Recognition of an ABM domain-containing protein by an antibody Fv

The target was an ABM domain-containing protein from Hyphomicrobiales: MFIAMNRFKVVKGEEAAFETVWSSRKTRLDEMNGFIAFRLLKGPEKEDHTLYSSHTTWASKEDFTAWTKSDQFRESHRNAGQPRATPMYLGHPEFEGFETVLSEANPHLPRQAAE

The starting Fv, numbered sequentially along each chain, was: VH: EVQLVQSGAEVKKPGASVKVSCKASGYTFTDYDHYWVRQAPGQGLEWIGEILLKYGLKNFNEKFKSRATLTVDTSTSTAYLELSSLRSEDTAVYYCAREGDDDYWGQGTLVTVSS VL: DIQMTQSPSSLSASVGDRVTITCKASQNVGTMLAWFQQKPGKAPKGLIRSASSLQSGVPSRFSGSGSGTDFTLTISSLQPEDFATYYCQQYLGIPSTFGQGTKVEIK

The two are predicted to dock like this:
């Protein structure tokens, strides 16, 4: 399992606008083999920004790689690259990718979720 | 003008290593994926591996993974392929290439492995 | 590995002919397929990406079509400079793989 995160330093006051861009966006991720889940994460507030991260879960690093080369990826990033007079976030997004080396689940949750 | 200029031809003995360089110009080196392909005399094209610089990821053909090392020097915009434990069947022309909307290839580096 | 099979392995044609080369993938690769031209002693040159997208500087007589497993490169009117070997490449899977090549020769 591969987890890809792209971190944004969202300018204070732009949080709701930033979240709206993401909630209205068509990513076409559900067309990609090995795509598992997407989350937009709101992190700590700092002096000059609020940290956000996109969070995608993939069956493998290879499935993530295929997505980055796809037309679905290029089309979604073409639309997201529209310029604004005032940027919603500071600098450039910072990418981090993680391969899962240990995975544990709570054995008691599946019994409750089955109800 | 996009250019990929490779290092010169090499003659090696079995068991040695070779390091082929690929100097990029005419584009922002760190914005693109780079891959390596080889072509044995009279043969087709064989993909070796790639570096996705934007994501800090490397992918390898399993055939080469134990012997191939892909590195970059971003200060000189140069990609490197190192292939260790050379055998006579490693005799080939080695190409670097940049992936994108357009594909660009280096001129090739002949590596000859002989006793 | 995803195998790429080209047909024919070679063909002879005259200037002005319509040339069709096919490429079949062992698995569905969507549209993640490229075509390359290679002349003797030269590096491959990109022609088509995304199955049908013409690369910069490539003459409009070249076209690509297909999706999934079956792909076609067409040269609508063969020119003297088009006598070369042509390769398809899938870039969905790891490793990326090439077809065995199709040599286009003068008749």
């Amino acid at each position: 399992m591969f987890i890809a995160m792209n971190r944004f330093k969202v300018v204070k006051g732009e949080e709701a606008a930033f979240e709206t861009v993401w909630s209205s966006r068509k990513t076409r991720l559900d067309e990609m083999n090995g795509f598992i889940a997407f989350r937009l994460l709101k992190g700590p507030e700092k002096e000059d920004h609020t940290l956000y991260s996109s969070h995608t879960t993939w069956a493998s690093k290879e499935d993530f790689t295929a997505w980055t080369k796809s037309d679905q990826f290029r089309e979604s990033h073409r639309n997201a690259g529209q310029p604004r007079a005032t940027p919603m976030y500071l600098g450039h997004p910072e990418f981090e990718g993680f391969e899962t080396v240990l995975s544990e689940a709570n054995p008691h949750l599946p019994r409750q979720a089955a109800e | 003008e996009v250019q990929l200029v490779q290092s010169g031809a090499e003659v090696k003995k079995p068991g040695a290593s070779v390091k082929v360089s690929c100097k990029a110009s005419g584009y922002t080196f760190t914005d693109y994926d780079h891959y390596w392909v080889r072509q044995a005399p009279g043969q087709g094209l064989e993909w070796i591996g790639e570096i996705l610089l934007k994501y800090g990821l490397k992918n390898f053909n399993e055939k080469f993974k134990s012997r191939a090392t892909l590195t970059v020097d971003t200060s000189t915009s140069t990609a490197y392929l190192e292939l260790s434990s050379l055998r006579s069947e490693d005799t080939a022309v080695y190409y670097c290439a940049r992936e994108g909307d357009d594909d660009y290839w280096g001129q090739g580096t002949l590596v000859t492995v002989s006793s | 590995d995803i195998q790429m099979t080209q047909s024919p392995s070679s063909l002879s044609a005259s200037v002005g002919d319509r040339v069709t080369i096919t490429c079949k993938a062992s698995q569905n690769v969507g549209t993640m397929l490229a075509w390359f031209q290679q002349k003797p002693g030269k590096a491959p040159k990109g022609l088509i990406r995304s199955a049908s997208s013409l690369q910069s500087g490539v003459p409009s007589r070249f076209s690509g079509s297909g999706s999934g497993t079956d792909f076609t490169l067409t040269i609508s009117s063969l020119q003297p400079e088009d006598f070369a070997t042509y390769y398809c490449q899938q870039y969905l899977g790891i490793p990326s793989t090439f077809g065995q090549g199709t040599k286009v020769e003068i008749k």

All structures and binding effects described here were computed, not measured.

In trial 1, heavy-chain G100->Y was predicted to be harmless. The glycine, in CDR-H3, had only grazed target R74, whereas the tyrosine lay against that residue and formed a hydrogen bond to it involving the backbone. The added contact brought no evident advantage, and the starting design remained the reference.

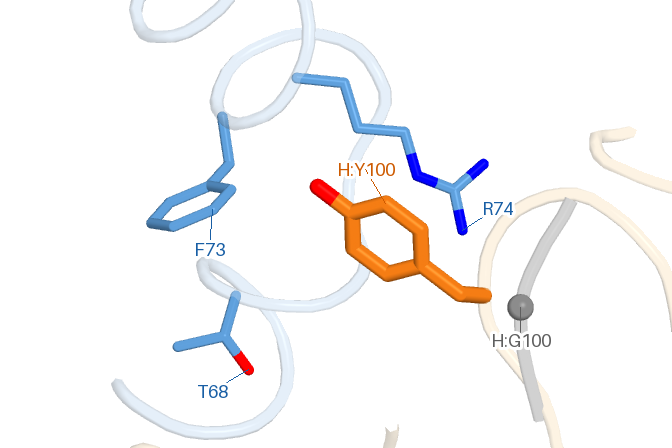
Heavy-chain G100->Y near target T68, F73 and R74, with the old side chain in gray, the new one in orange and target residues in blue. These views use one predicted model apiece and draw its polar contacts as dashes; the text counts only contacts that most of the models share.

Trial 2 tested heavy-chain Y55->G, which was predicted to be tolerated. This CDR-H2 tyrosine had covered a largely nonpolar patch formed by target F64, T68 and F95. Glycine made no lasting contact, but heavy-chain L53 now rested on both phenylalanines, and light-chain I94 reached target T65. These gains may have offset the missing ring and the loss of the heavy-chain L52 contact with target T65 and the heavy-chain E99 salt bridge to target K69. The reference was unchanged.

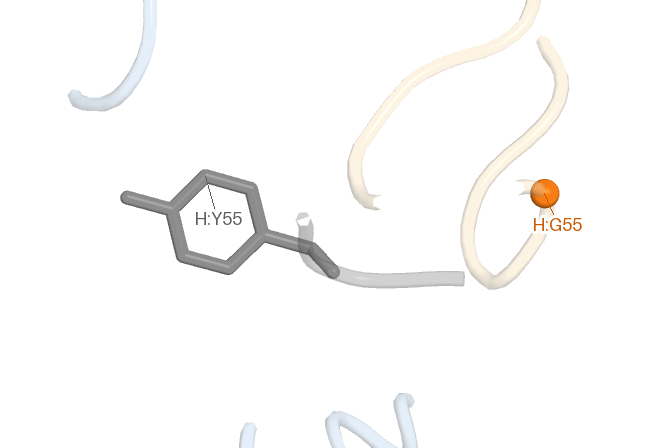
Heavy-chain Y55->G, with the old binder laid onto the new pose and no target residue close enough to be drawn.

Heavy-chain L57->R + G100->R, in trial 3, was expected to reduce affinity sharply. L57 of CDR-H2 had nestled against target F2, K61 and F64, and the variant could not be placed reliably on the target. Each arginine would have brought positive charge toward a basic target residue, K61 for position 57 and R74 for position 100. Repulsion was thus a plausible cause, though neither mutation was tested alone.

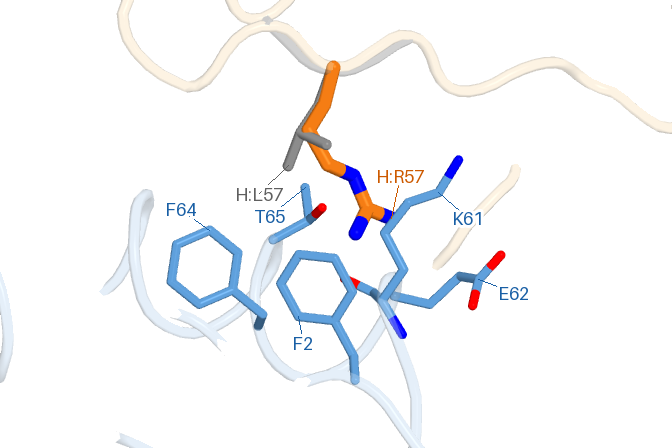
Heavy-chain L57->R beside target F2, K61, E62, F64 and T65, with the variant laid onto the earlier design's pose.

Trial 4 combined heavy-chain G100->S + light-chain I94->L and left predicted binding essentially unchanged. Serine, like glycine, only brushed target R74. In CDR-L3, leucine kept the isoleucine's contact with target E62 and added a hydrogen bond involving the backbone. Exchanging one nonpolar isomer for another changed little chemically, and the pair was not adopted.

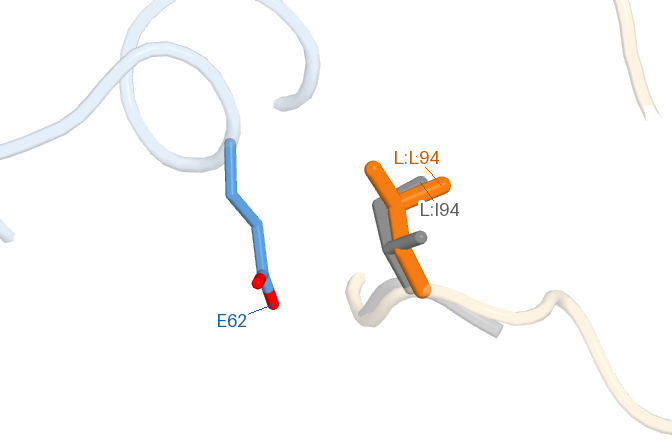
Light-chain I94->L beside target E62.

In trial 5, light-chain G30->L + T31->N was predicted to improve binding. Both positions lie in CDR-L1. The glycine had made no persistent contact, while leucine reached M32 in a target loop, a good nonpolar partner. The threonine had scarcely met target D71, whereas asparagine, whose amide is a suitable donor for a carboxylate, hydrogen-bonded to it. Either contact could have supplied the gain, and both mutations entered the reference.

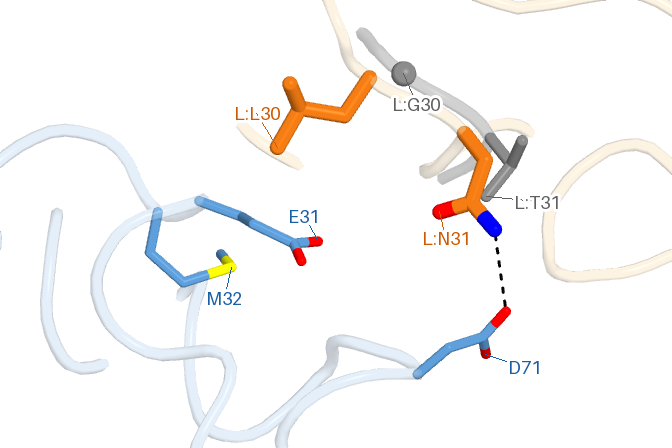
Light-chain G30->L + T31->N with target E31, M32 and D71.

Trial 6 applied heavy-chain G100->Y to this new reference, where it was predicted to be harmful. The tyrosine pressed against target F73 and R74, and the Fv shifted. Heavy-chain L52 moved from target T65 to T68, heavy-chain Y55 left target T68 for N6 and W67, and heavy-chain L57 lost target F2. The same mutation had been neutral in trial 1, so its cost seemed to depend on the background and the accompanying displacement of CDR-H2. Glycine was retained.

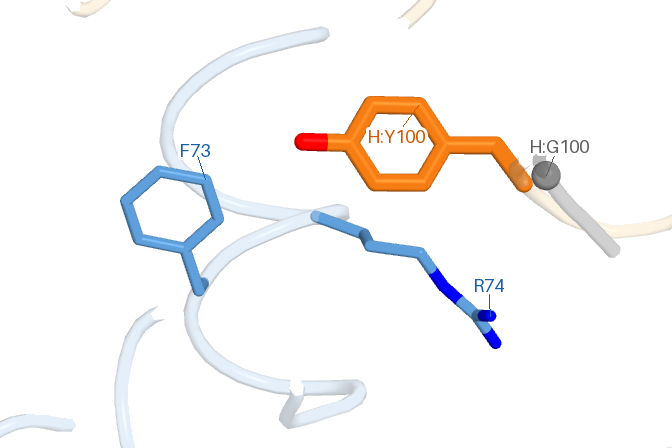
Heavy-chain G100->Y near target F73 and R74, with the old binder laid onto the new pose.

Heavy-chain E99->Q + light-chain L92->F, the subject of trial 7, was predicted to impair binding. E99 of CDR-H3 had lain against target K69 and formed a salt bridge with it. Glutamine, similar in size but uncharged, hardly engaged the lysine. In CDR-L3, phenylalanine made firmer contact with target N33 than leucine had. The lost charge pair was the likelier cause, although trial 2 had shown that its loss could be absorbed in another setting.

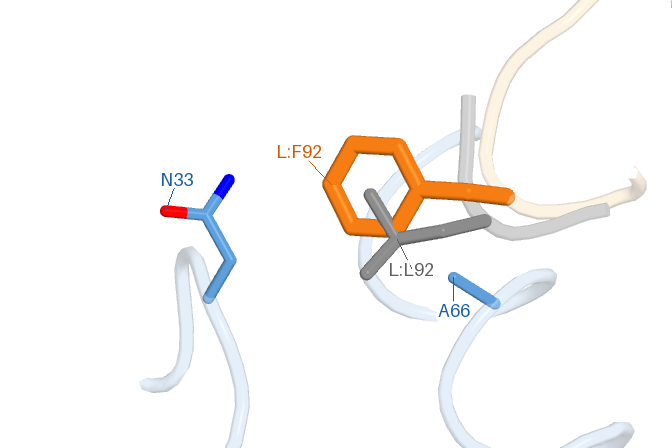
Light-chain L92->F beside target N33 and A66.

In trial 8, heavy-chain D33->M + L57->F was expected to reduce affinity. Methionine in CDR-H1 stayed at the margin of target K69, as aspartate had, but offered no complementary charge. Phenylalanine exchanged the leucine's partners, target F2, K61 and F64, for T68 and F95. The pose shifted, carrying heavy-chain Y55 from target F64 and T68 to H77, and heavy-chain L52 from target T65 to F73. The larger ring may have pushed CDR-H2 out of register, though the two mutations were not separated.

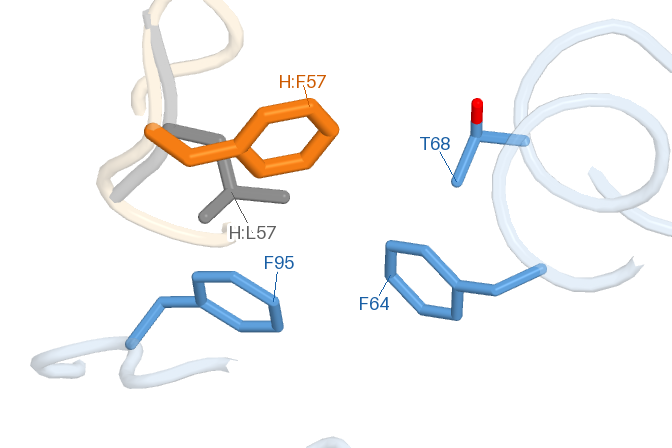
Heavy-chain L57->F with target F64, T68 and F95, the old binder laid onto the new pose.

Trial 9 introduced heavy-chain Y55->S + N59->I, a pair predicted to be severely damaging. No dependable binding mode emerged. Serine removed the ring that had covered target F64, T68 and F95, and isoleucine could not reproduce the asparagine's hydrogen bond to target T65. Because glycine had been tolerated at position 55, losing the ring seemed an insufficient explanation, which directed suspicion to N59->I or to the combination.

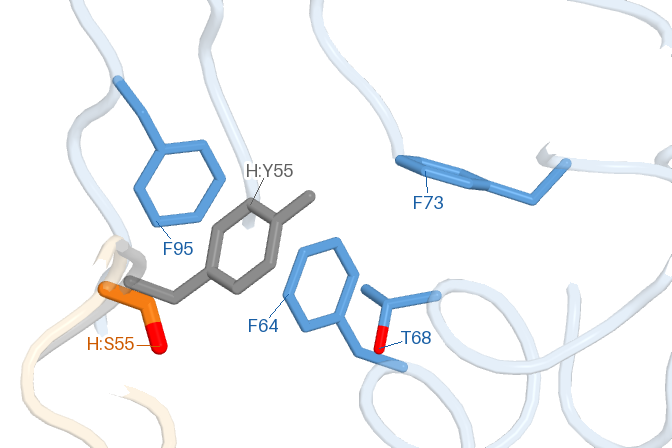
Heavy-chain Y55->S near target F64, T68, F73 and F95, with the variant laid onto the earlier design's pose.

Heavy-chain G100->W + light-chain M32->W was predicted in trial 10 to impair binding greatly. The model again found no convincing placement. The flexible CDR-L1 methionine had fitted against target A66, K69 and S70, and a rigid indole might have been too large for that space. The other tryptophan occupied a position where tyrosine had already disturbed this reference, so crowding at either site was possible.

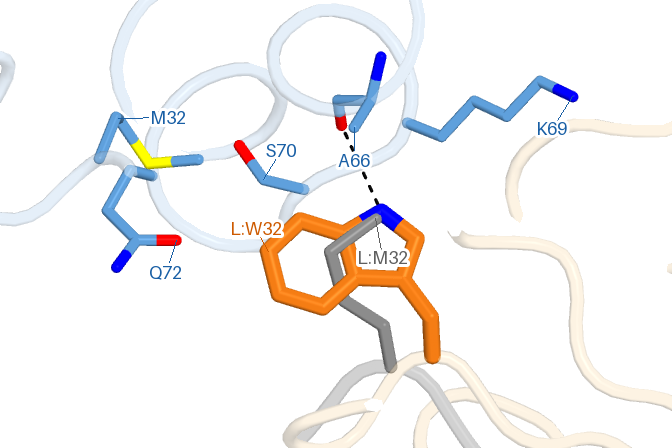
Light-chain M32->W among target M32, A66, K69, S70 and Q72.

For light-chain L92->V, in trial 11, the prediction was no appreciable change. Leucine had skimmed target N33 and A66, and valine similarly skimmed E62 and A66. The position appeared peripheral enough to accept a shorter aliphatic side chain, and the reference kept its leucine.

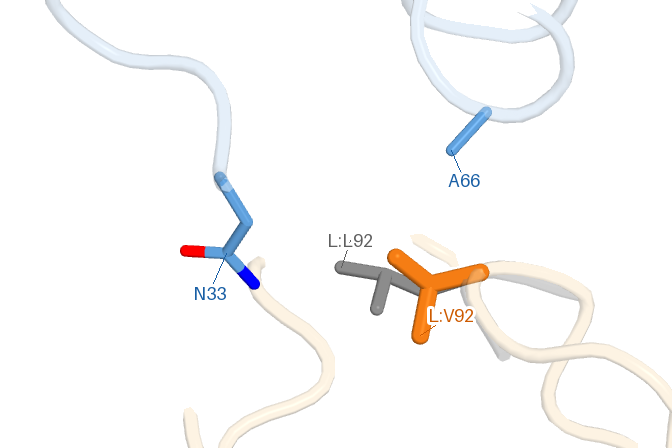
Light-chain L92->V near target N33 and A66.

In trial 12, light-chain M32->H was predicted to be tolerated. Histidine preserved the methionine's contacts with target A66 and S70, gave up that with K69, and hydrogen-bonded to the backbone of A66. A small polar ring therefore seemed able to trade some packing for a hydrogen bond at about equal value. Methionine stayed in the reference.

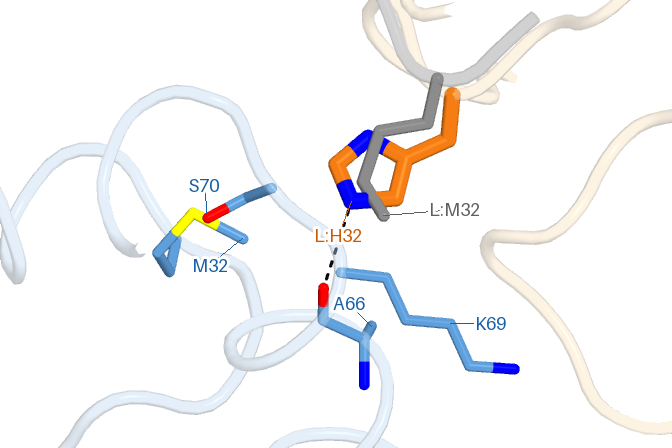
Light-chain M32->H with target M32, A66, K69 and S70.

Light-chain I94->T, tested in trial 13, was expected to enhance affinity. Both side chains rested against target E62, so the contacts did not explain the difference. Threonine retains the branched shape of isoleucine but is smaller and more polar, which may suit the neighborhood of a carboxylate better than either isoleucine or leucine. The mutation was carried into the reference.

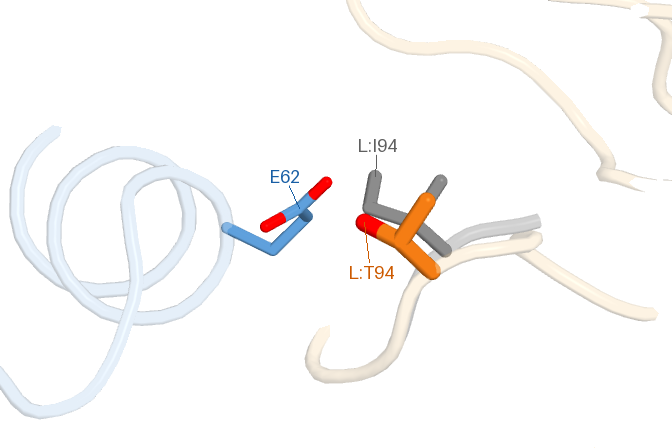
Light-chain I94->T beside target E62.

Trial 14 paired heavy-chain Y55->F + L57->V and was predicted to be harmful. Phenylalanine met the same target residues as tyrosine, namely F64, T68 and F95. Valine still touched target K61 but no longer reached F2 or F64. This suggested that position 57 needed the length of leucine to span the aromatic patch, although a cost from the missing tyrosine hydroxyl could not be excluded.

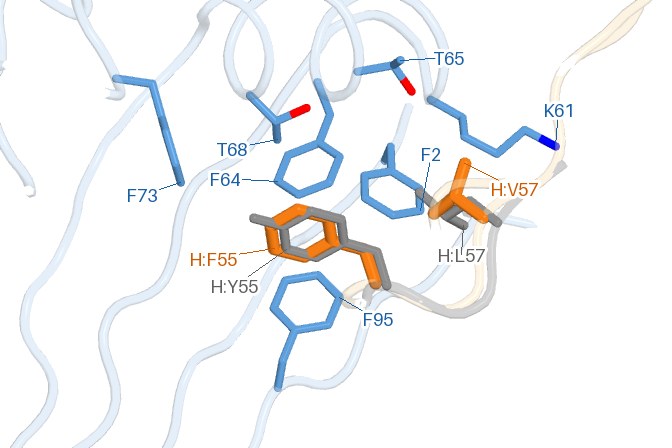
Heavy-chain Y55->F + L57->V with target F2, K61, F64, T65, T68, F73 and F95.

In trial 15, light-chain L92->V + S96->W was predicted to be advantageous. Valine remained at the fringe of target N33 and A66. Serine, also in CDR-L3, had made no stable contact, whereas tryptophan lay against target K69, where an indole can complement both the aliphatic stem and the charge of a lysine. Heavy-chain D33 gained a salt bridge to that lysine, and light-chain framework residue R49 hydrogen-bonded to its backbone, while light-chain L30 lost target M32. Since L92->V alone had been neutral in trial 11, tryptophan probably supplied the gain. Both mutations joined the reference.

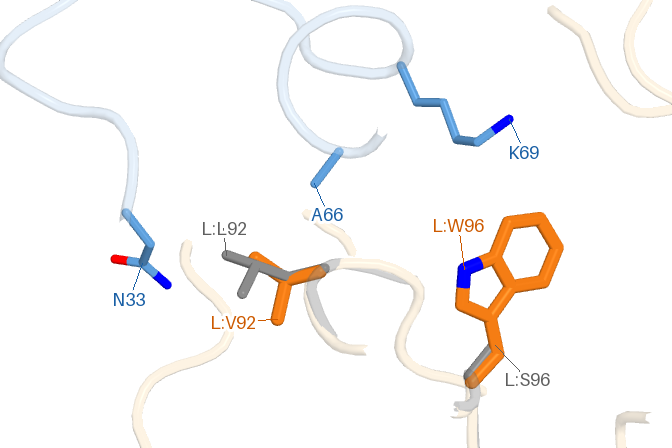
Light-chain L92->V + S96->W with target N33, A66 and K69.

Heavy-chain G100->Y + D101->S was predicted to be harmless in trial 16. Neither glycine nor tyrosine at position 100 engaged the target in this background, and serine abolished the salt bridge from D101 to target R74. Light-chain L30 regained target M32, while light-chain R49 lost its hydrogen bond to the target K69 backbone. The R74 charge pair thus appeared dispensable here, but the variant offered no advantage and was not kept.

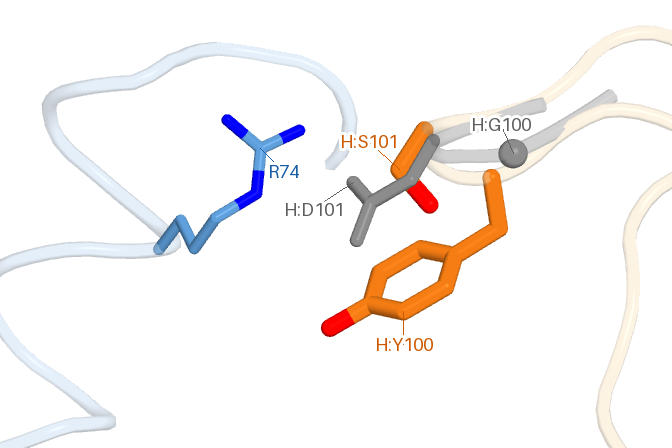
Heavy-chain G100->Y + D101->S near target R74.

In trial 17, heavy-chain D33->W + L52->T was predicted to impair binding. Tryptophan replaced the salt bridge to target K69 with packing against T65 and K69 and a hydrogen bond to T68, while the shorter threonine lost the leucine's contact with T65. Light-chain W96 moved from target K69 to T65 and A66, light-chain M32 left target K69 and met target M32, and heavy-chain L57 lost target K61. The new contacts apparently failed to compensate for the disrupted pocket around K69 and the loosened CDR-H2.

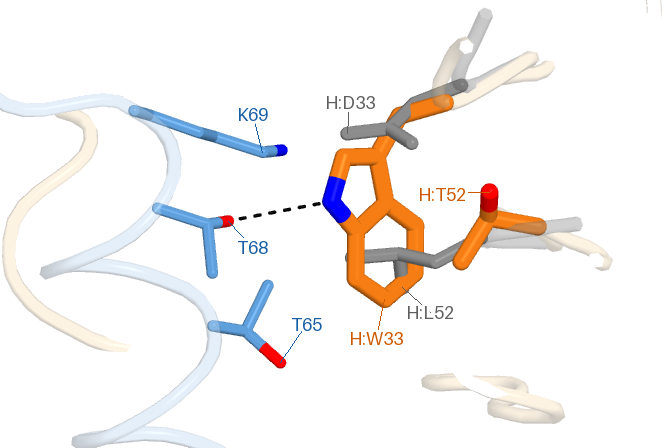
Heavy-chain D33->W + L52->T with target T65, T68 and K69.

Trial 18 combined heavy-chain Y55->F + light-chain W96->S and was expected to reduce affinity. Phenylalanine again preserved the contacts with target F64, T68 and F95. Restoring serine removed the packing against target K69, and both the heavy-chain D33 salt bridge and the light-chain R49 hydrogen bond disappeared. This reversal supported a role for tryptophan in organizing the lysine site, although Y55->F may have contributed to the decline.

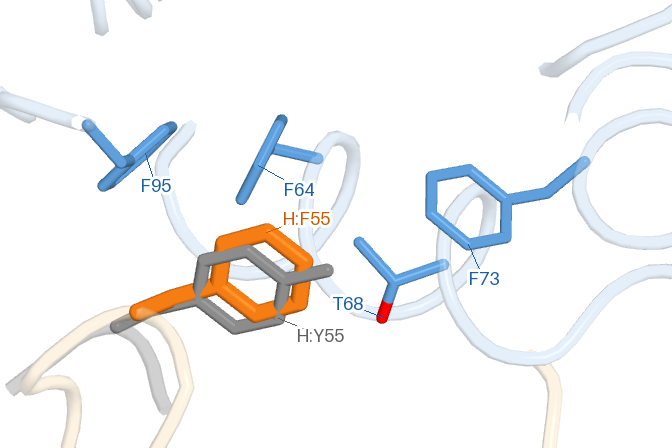
Heavy-chain Y55->F with target F64, T68, F73 and F95.

The best design overall was the reference from trial 15, which carried light-chain G30->L + T31->N + L92->V + I94->T + S96->W and an unchanged heavy chain. Its interface was modelled with confidence, and it was predicted to bind far better than the starting Fv.

Its sequence was: VH: EVQLVQSGAEVKKPGASVKVSCKASGYTFTDYDHYWVRQAPGQGLEWIGEILLKYGLKNFNEKFKSRATLTVDTSTSTAYLELSSLRSEDTAVYYCAREGDDDYWGQGTLVTVSS VL: DIQMTQSPSSLSASVGDRVTITCKASQNVLNMLAWFQQKPGKAPKGLIRSASSLQSGVPSRFSGSGSGTDFTLTISSLQPEDFATYYCQQYVGTPWTFGQGTKVEIK

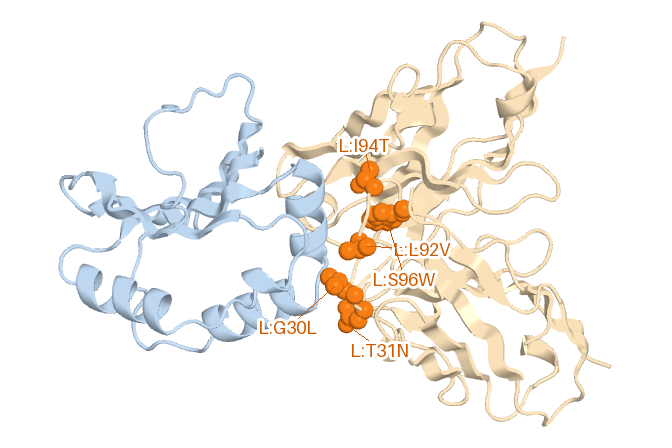
The final complex, with the target in pale blue, the binder in pale orange and the side chains that differ from the start as orange spheres.

The predictions favored, above all, enclosing the helical target residue K69. Heavy-chain D33, E50 and E99 supplied carboxylates, light-chain M32, Y91 and W96 supplied packing surfaces, and light-chain R49 bonded to its backbone. They also favored nonpolar cover for target F2, F64 and F95, with leucine at heavy-chain 57 and tyrosine at 55, although a neighboring leucine could stand in for the ring. Target T65 was served by heavy-chain L52 and the hydrogen bond from N59. Beside the acidic target residues, small polar side chains were preferred: light-chain N31 and S50 at D71, and T94 at E62.

Light-chain 92 accepted leucine or valine, light-chain 32 accepted methionine or histidine, and contacts with target R74 appeared to add little. The changes to avoid, mostly inferred from paired mutations, were removing acidic groups around target K69, placing arginine near target K61 or R74, resizing heavy-chain L57, replacing heavy-chain N59 with a nonpolar residue, and putting tryptophan at light-chain 32. Bulk at heavy-chain 100 was at best neutral, so the predictions favored keeping that position small.